Researcher: A phenylalanine stands out among the charged helical residues at this site on FliT, a flagellar protein from Vibrionaceae.

The target is: MSLDDVEVQMKHYIDSLEEFREVLFKRQLQWFELVEQQLDLMTPDKRREIAPYISEFNEDLAQLNTLIPNISEPLNHRLVLLRRYLNDD

The starting antibody Fv is: VH: QVQLRESGPGLVKPSQTLSLTCTVSGDPIIKSGIFWNWIRQRPGRGLEWIGYIELDEITLYNPSLRSRIAISLETAKNQLSLRLSSVSAADTAIYYCARQVMRREGDLVVQYFDFWGQGTLVTVSS VL: DIQMTQSPSSLSASVGDRVTITCRASHNVLNQLNWYQQKPGKAPKLLIYAASRLQSGVPSRFSGSGSRTDFTLTISSLQPEDFAAYYCQQLGVWPFTFGQGTRLEIK

Predicted structure:
Amino acid sequence: MSLDDVEVQMKHYIDSLEEFREVLFKRQLQWFELVEQQLDLMTPDKRREIAPYISEFNEDLAQLNTLIPNISEPLNHRLVLLRRYLNDD
Amino acid sequence: QVQLRESGPGLVKPSQTLSLTCTVSGDPIIKSGIFWNWIRQRPGRGLEWIGYIELDEITLYNPSLRSRIAISLETAKNQLSLRLSSVSAADTAIYYCARQVMRREGDLVVQYFDFWGQGTLVTVSS
Amino acid sequence: DIQMTQSPSSLSASVGDRVTITCRASHNVLNQLNWYQQKPGKAPKLLIYAASRLQSGVPSRFSGSGSRTDFTLTISSLQPEDFAAYYCQQLGVWPFTFGQGTRLEIK
């Protein structure tokens, strides 16, 4: 395996993380639609009772979407450094 | 045509609670795929997202303000509100409400703020 | 929080000029990037969503491009009504954040 092959594999891992974020956005929209459908079947008092739990779950999902770029950004920085090393030779 | 209009006191004293109302006309406030947002524009700081509320009081807030914010709906009046507690001079800003759409477009999820209110200036001063 | 850096901070141009404003995100925001126009004393107006998609009713001289971290708003032939502030907004990472703005002025 050459250093060029390593660079390609590093890029593949980074790209996979970003593809997963696209999947998460599609799931988030499906989640919002499902919640809306179920809330329409409930009384206003029941809706008020469960809203805090849904809001907390949504915050947890939002934190997940934050973690992925916090991982992928350092990985991309390491890829940039490797590319500079390869081009300097 | 959807129109949004903010209202509330222009002057608030430090340590008090800032309370604003956004009145929505031309569209029901309860609508699928719609999120009602508050944004502020502080002098020299640009735009800052405060948070949103969707159907049935489900909320998401900016972590920087989360402990001081409450956003709520008054569906009978087609209104949303913002309460920001324990204000200081740093909370002086123009406050906007805005409608957010989140929807499918082909294989993508798209989201944007398509209608904004005119904004209302709130000054925090003794 | 994701930092959104716009360049330039201000720009002077003449009617008919081609104008380019850039927005760089500190982290990958996918294509979740919008452009807004704001005139003095007015609310922001949506121009472009999803990096490159033109909002209904916005003139075709406005276009957007880019992905991930580097984004561009282009006005192909500047008109008198285009002198305003322009803001990018990312919605790919919580919390939503805006660029500091670019002020476009008449030369």
């Amino acid at each position: 395996m050459s250093l060029d092959d390593v660079e390609v594999q590093m890029k593949h891992y980074i790209d996979s993380l970003e593809e997963f974020r696209e999947v998460l956005f599609k799931r988030q929209l499906q989640w919002f639609e499902l919640v809306e459908q179920q809330l329409d079947l409930m009384t206003p008092d029941k809706r008020r009772e469960i809203a805090p739990y849904i809001s907390e779950f949504n915050e947890d999902l939002a934190q997940l979407n934050t973690l992925i770029p916090n991982i992928s950004e350092p990985l991309n920085h390491r890829l940039v450094l490797l590319r500079r090393y390869l081009n300097d030779d | 045509q959807v129109q949004l209009r903010e209202s509330g006191p222009g002057l608030v004293k430090p340590s008090q609670t800032l309370s604003l109302t956004c009145t929505v006309s031309g569209d029901p406030i309860i609508k699928s795929g719609i999120f009602w947002n508050w944004i502020r524009q502080r002098p020299g700081r640009g735009l800052e997202w405060i948070g949103y509320i969707e159907l049935d009081e489900i909320t998401l807030y900016n972590p920087s303000l989360r402990s001081r914010i409450a956003i709520s709906l008054e569906t009978a009046k087609n209104q949303l509100s913002l309460r920001l507690s324990s204000v200081s001079a740093a909370d002086t800003a123009i406050y906007y409400c805005a409608r957010q759409v989140m929807r499918r477009e082909g294989d993508l999820v798209v989201q944007y703020f398509d209608f904004w209110g005119q904004g209302t200036l709130v000054t925090v001063s003794s | 929080d994701i930092q959104m850096t716009q360049s330039p901070s201000s720009l002077s141009a003449s009617v008919g000029d081609r104008v380019t404003i850039t927005c760089r995100a500190s982290h990958n925001v996918l294509n979740q990037l919008n452009w807004y126009q704001q005139k003095p004393g007015k609310a922001p107006k949506l121009l472009i969503y999803a990096a490159s998609r033109l909002q209904s009713g916005v003139p075709s001289r406005f276009s957007g491009s880019g992905s991930r971290t580097d984004f561009t708003l282009t006005i192909s032939s500047l008109q008198p009504e285009d002198f305003a502030a322009y803001y990018c907004q990312q919605l790919g990472v919580w919390p939503f954040t805006f660029g500091q703005g670019t002020r476009l002025e008449i030369k």

Modeller: That is F25, which meets both antibody chains. I mark binder residues VH or VL, numbered sequentially along each chain; unmarked residues are the target's. All structures and binding effects here are computed and would need confirming by experiment.

Researcher: True or false: VL V29Y would boost affinity.

Modeller: False; predicted affinity goes down, so the starting design remains our baseline. This CDR-L1 valine only grazes R21, and tyrosine finds no lasting partner. So small a contact change hardly explains the drop.

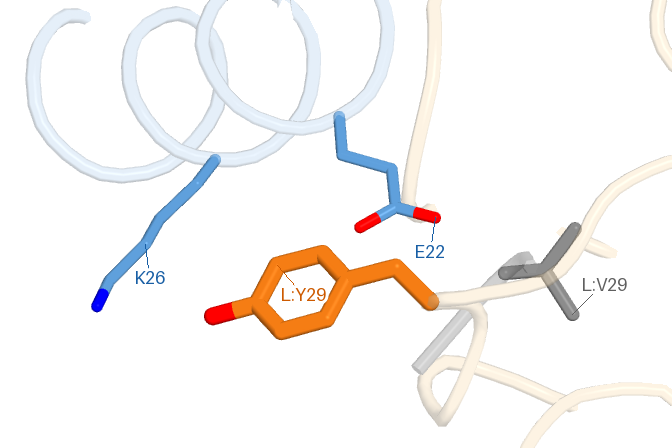
VL V29Y near E22 and K26, with the old binder laid onto the new pose, the old side chain gray, the new one orange and target residues blue. Only one of the repeated predictions is pictured each time, with dashes for its possible hydrogen bonds; some don't hold up in repeat predictions, and the text doesn't count them.

Researcher: Would VH L108W + VL L30I + VL L91E leave binding unaffected?

Modeller: No, predicted binding drops sharply, and the variant is discarded. The CDR-H3 tryptophan newly reaches F25 and K26, but VL 30 trades R21 and F25 for E22, and VH F35 loses F32. VL 91 still skims F25, now with a charge. Poorer coverage of the aromatic rings may matter, though no replacement is isolated.

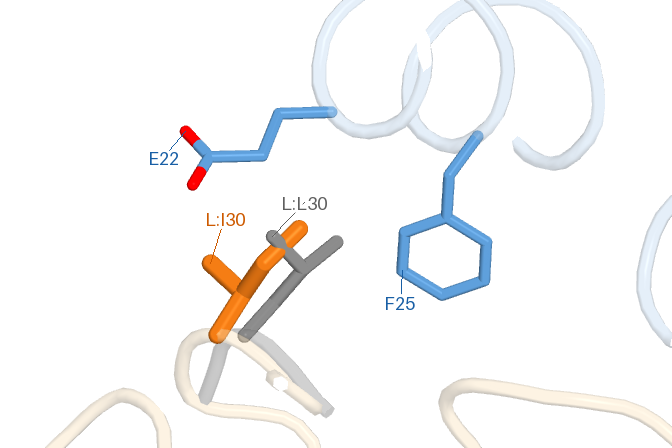
VL L30I with E22 and F25, the old binder laid onto the new pose.

Researcher: Is the effect of VH D56N on affinity positive, negative or null?

Modeller: Positive in the prediction, making this the new baseline. The CDR-H2 aspartate forms a salt bridge with R47 but sits near the acidic D40. Asparagine gives up R47 and keeps the contact with L39. Elsewhere, VL H27 gains a hydrogen bond to N70 and VL Q32 meets F25. Relieving the repulsion plausibly outweighs losing the bridge.

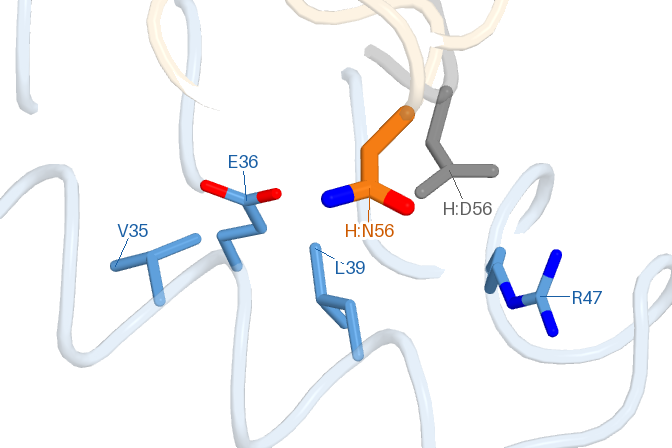
VH D56N among V35, E36, L39 and R47.

Researcher: True or false: VH L55F would strengthen binding.

Modeller: False; computed affinity stays level, and leucine stays. Either side chain at this CDR-H2 position rests against E36, so the larger ring finds nothing new.

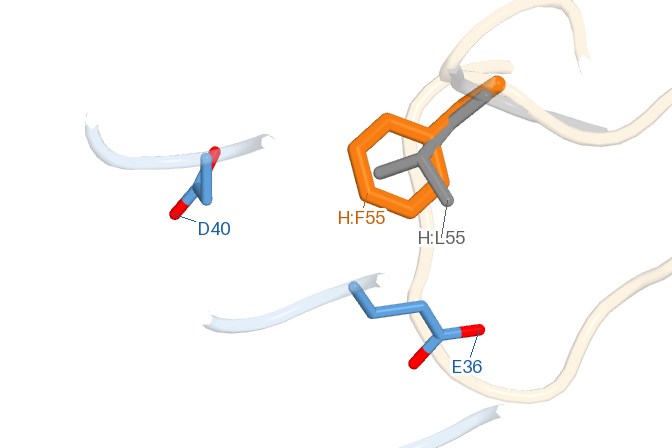
VH L55F beside E36 and D40.

Researcher: Is it true that VH E54T + VH L108I + VL N28D would leave binding unchanged?

Modeller: No, binding is predicted to rise, and all three enter the baseline. Neither VH position holds the target steadily, before or after. VL 28 keeps its backbone hydrogen bond to R21 but brings negative charge near E18 and E22. Meanwhile VH N56 gains a hydrogen bond to D40, VL H27 switches its bond from N70 to E73, VH I58 loses S55 and VH V109 loses K26. These mixed changes leave the gain unexplained.

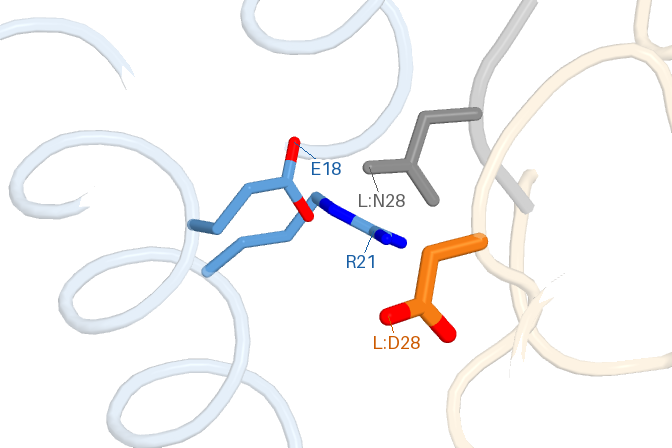
VL N28D beside E18 and R21.

Researcher: Is VH V109M positive, negative or null for affinity?

Modeller: Null, as modelled, so valine remains. In CDR-H3 it lies against F25 and L29, whereas methionine meets L29 and E33. Hydrogen bonds around E36 rearrange, while VH F35 loses F32 and VH M102 loses F25. Gains and losses appear to cancel.

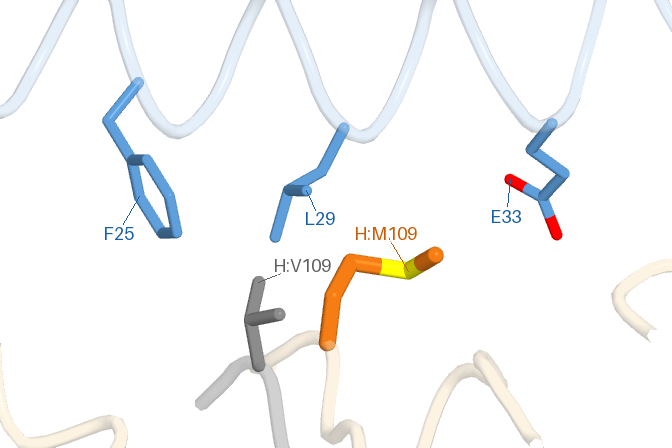
VH V109M with F25, L29 and E33.

Researcher: True or false: VL D28N + VL F96W would raise affinity.

Modeller: True, predicted affinity goes up, and this becomes the baseline. The restored asparagine removes the charge near E18 and E22 and hydrogen-bonds to E18, keeping the backbone bond to R21. VL 96, in CDR-L3, has no stable target contact with either ring. VH D107 and VH V109 pick up K26 and VL L30 reaches E18, although VH M102 loses F25 and VL H27 loses P69 and its bond to E73. Charge relief is a reasonable explanation, but the tryptophan could contribute indirectly.

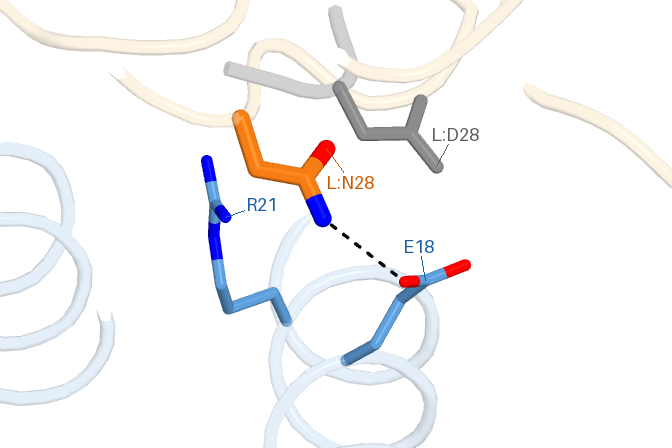
VL D28N beside E18 and R21.

Researcher: Would binding be unaffected by VH S32T + VH V109I?

Modeller: Yes, essentially unaffected in the prediction, so neither is kept. Isoleucine covers F25, K26 and L29 just as valine does, and VH 32 in CDR-H1 shifts a glancing contact from E36 to E33. CDR-H2 gains contacts with S55 and N58, while VH M102 loses F32.

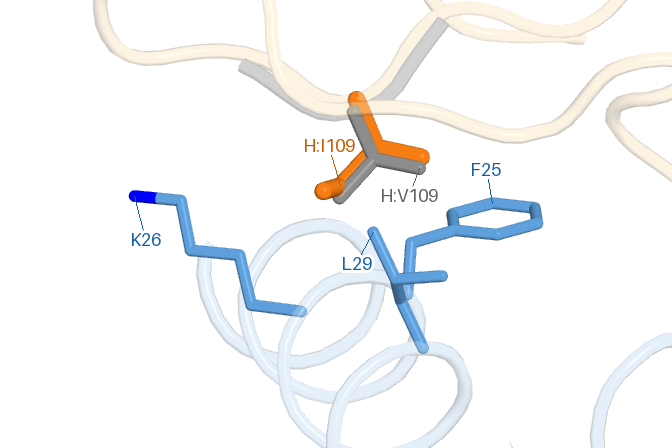
VH V109I against F25, K26 and L29.

Researcher: Is the effect of VH S32K + VH R104Y positive, negative or null?

Modeller: The computed effect is null, and the baseline holds. Lysine loses serine's faint touch on E36. In CDR-H3, tyrosine keeps L29 and exchanges arginine's salt bridge with E33 for contact with K26 and a hydrogen bond to its backbone, possibly an even trade.

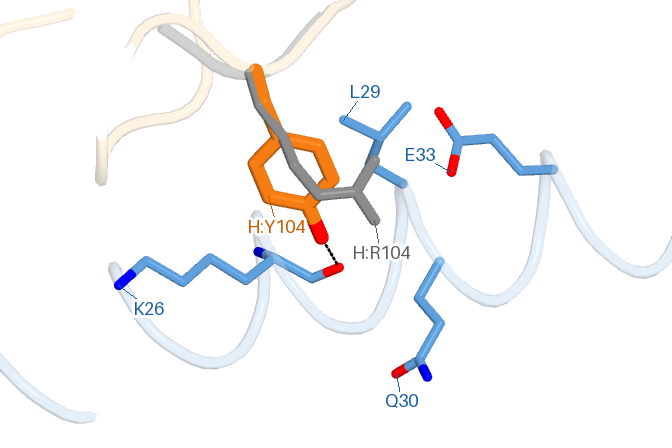
VH R104Y with K26, L29, Q30 and E33.

Researcher: True or false: VH Q111I would improve affinity.

Modeller: False; modelled affinity stays level, so glutamine is retained. Isoleucine at this CDR-H3 position settles against F25, which glutamine only brushes. Perhaps other residues already cover that ring well enough.

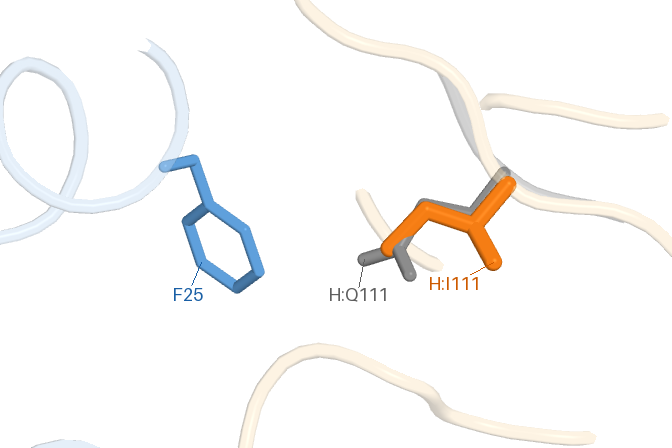
VH Q111I beside F25.

Researcher: Is it true that VH L60Q would make no difference to binding?

Modeller: Yes, essentially none is predicted, and it is not adopted. The CDR-H2 leucine lies along E59 and A62, while glutamine instead hydrogen-bonds to the backbone of N58. The polar bond seems to compensate for the lost packing.

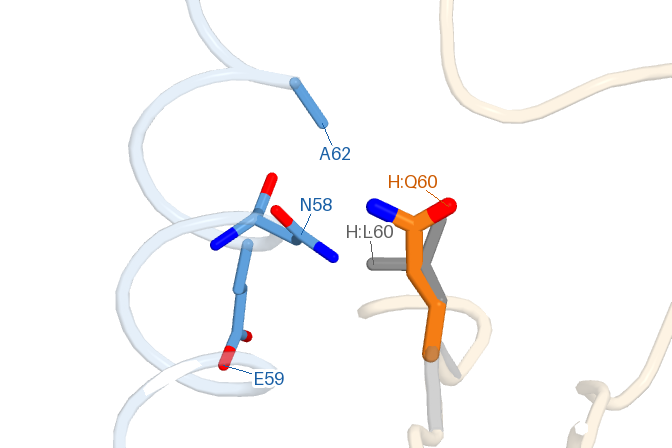
VH L60Q with N58, E59 and A62.

Researcher: Would VH S32R have a positive, negative or null effect?

Modeller: Null by prediction, leaving serine in place. Arginine replaces a marginal contact at E36 with packing against Q37 and a salt bridge to D40. Such a bridge may only repay the cost of ordering a flexible side chain and stripping water from the charges.

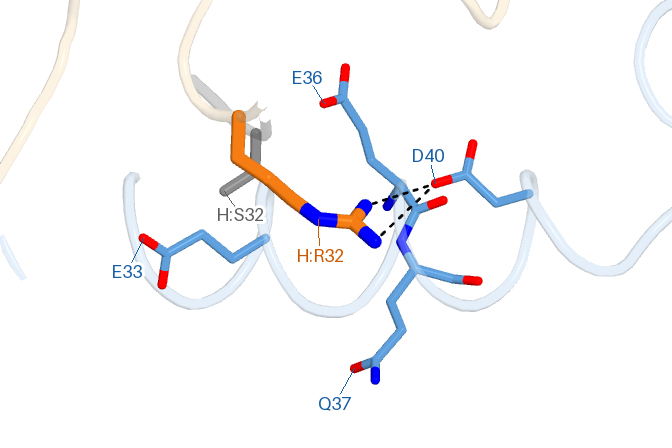
VH S32R with E33, E36, Q37 and D40.

Researcher: True or false: VH I58P would boost affinity.

Modeller: False; predicted affinity falls steeply, so isoleucine stays. It nestles against L39, I54 and S55, and proline holds none of them. The pose shifts, VH R104 loses L29 and its bridge to E33, and VH V109 also leaves L29. Proline probably removes a hydrophobic anchor, and its constrained backbone may distort CDR-H2.

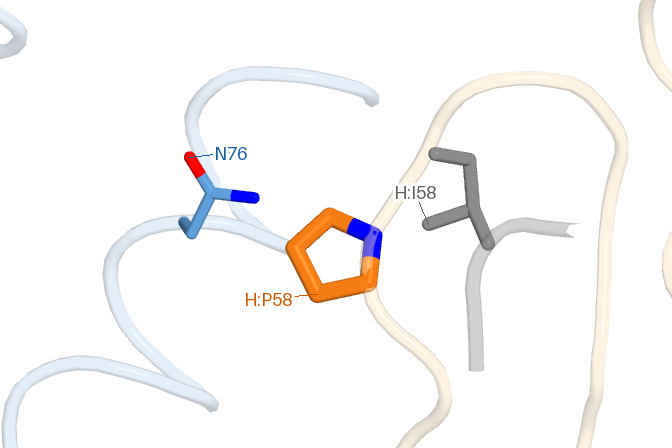
VH I58P with N76, the old binder laid onto the new pose.

Researcher: Would VH S32T + VL L30P leave binding as it is?

Modeller: No, binding is expected to drop, and the baseline stands. VL L30 spans E18, R21 and F25, but proline keeps only R21. Threonine loses the light touch on E36. Despite added CDR-H2 contacts, VL R68 loses its salt bridge to E18, VL W94 its backbone bond to N65, and VH M102 its contact with F32. Proline is the likelier cause, since VH S32T also appears in a neutral variant.

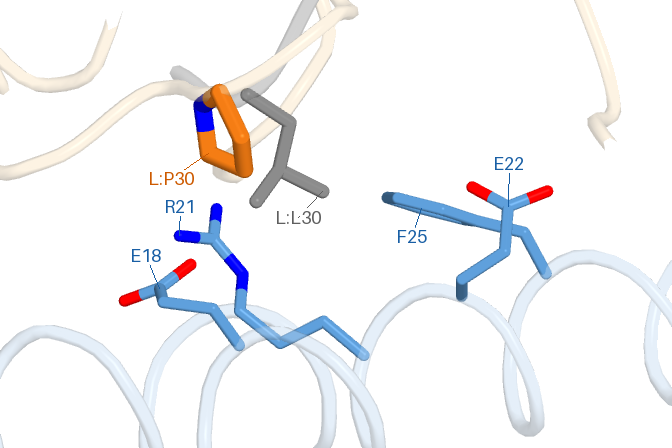
VL L30P with E18, R21, E22 and F25.

Researcher: Is VH S32R + VH I34F + VL V93T positive, negative or null?

Modeller: Negative in the prediction, so none carries forward. Arginine again bridges to D40, and VH 34 has no firm contact either way. In CDR-L3, threonine meets T66 where valine meets P69, and neighbouring VL W94 loses its backbone bond to N65. As arginine alone is neutral, suspicion falls on the other replacements or the combination.

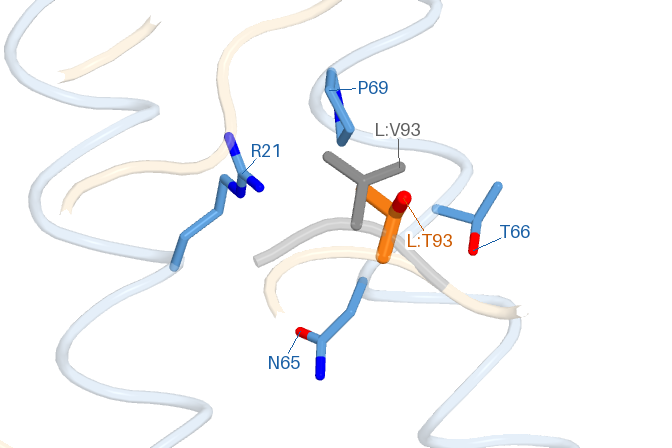
VL V93T with R21, N65, T66 and P69.

Researcher: True or false: VH L60Y + VH V109D + VL L91F would tighten binding.

Modeller: False; computed affinity goes far down, and the variant is set aside. Tyrosine adds N58 to leucine's contacts, and VL 91 still only skims F25. Aspartate keeps L29 and forms a salt bridge with K26, but leaves F25. VH F35 also loses F32, VH R104 loses L29 and VH D107 loses K26. A charge in this hydrophobic patch is a plausible cause, though it is not tested alone.

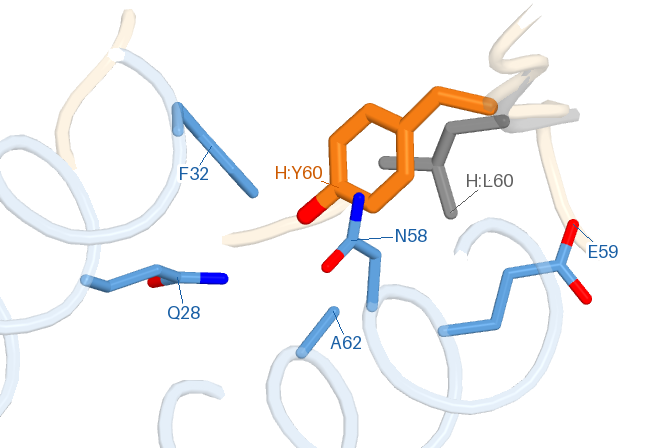
VH L60Y with Q28, F32, N58, E59 and A62.

Researcher: Is it true that VH I58L would leave binding unaffected?

Modeller: Yes, predicted binding is essentially the same, and the baseline is unchanged. Leucine keeps L39 and I54 and meets A51 instead of S55, while VH S32 gains a hydrogen bond to E36. Unlike proline, it seems to preserve the hydrophobic anchor.

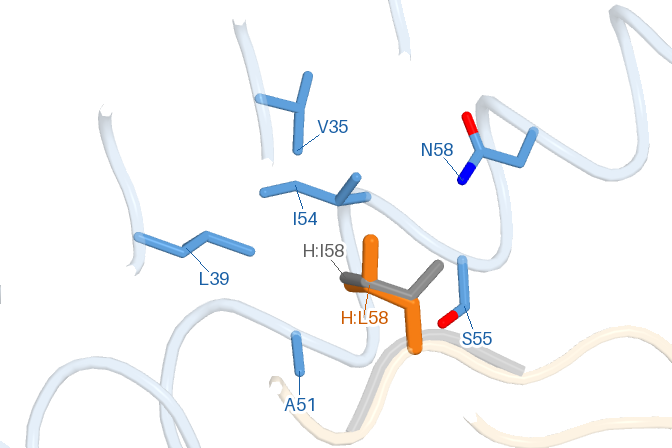
VH I58L among V35, L39, A51, I54, S55 and N58.

Researcher: Which design comes out best overall?

Modeller: The one carrying VH E54T + VH D56N + VH L108I + VL F96W, with VL 28 back at asparagine. It is predicted to bind far better than the start.

Its sequence is: VH: QVQLRESGPGLVKPSQTLSLTCTVSGDPIIKSGIFWNWIRQRPGRGLEWIGYITLNEITLYNPSLRSRIAISLETAKNQLSLRLSSVSAADTAIYYCARQVMRREGDIVVQYFDFWGQGTLVTVSS VL: DIQMTQSPSSLSASVGDRVTITCRASHNVLNQLNWYQQKPGKAPKLLIYAASRLQSGVPSRFSGSGSRTDFTLTISSLQPEDFAAYYCQQLGVWPWTFGQGTRLEIK

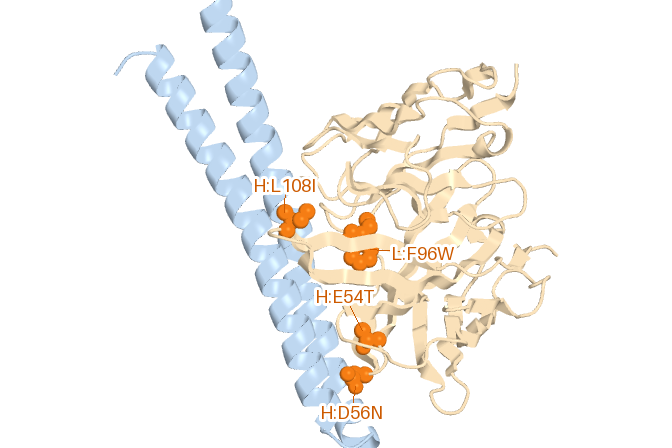
The whole final complex, with the target pale blue, the binder pale orange and side chains that differ from the start as orange spheres.

Researcher: What does this target want from a binder?

Modeller: The predictions favor aliphatic side chains on its hydrophobic patches: isoleucine or leucine at VH 58 against L39 and I54, valine, isoleucine or methionine at VH 109 against L29, and leucine at VL 30 across R21 and F25. In the best model, VH F35 and VH M102 cover F32, while VL V93 and VL W94 hold the stretch from A62 to P69.

Beside the target's acidic residues, they favor neutral hydrogen-bonding side chains. Asparagine at VH 56 is the only gain traced to a single replacement. Asparagine at VL 28 is less certain, since aspartate there also appears in an improved variant, and VH T54, VH I108 and VL W96 are supported only in combination.

The predictions argue against proline at VH 58 and tyrosine at VL 29 and, more tentatively, against aspartate at VH 109 and proline or isoleucine at VL 30. An extra salt bridge from VH 32 or more packing from VH 111 brings no predicted benefit, so preserving the hydrophobic anchors and easing charge repulsion appear to matter more than adding contacts.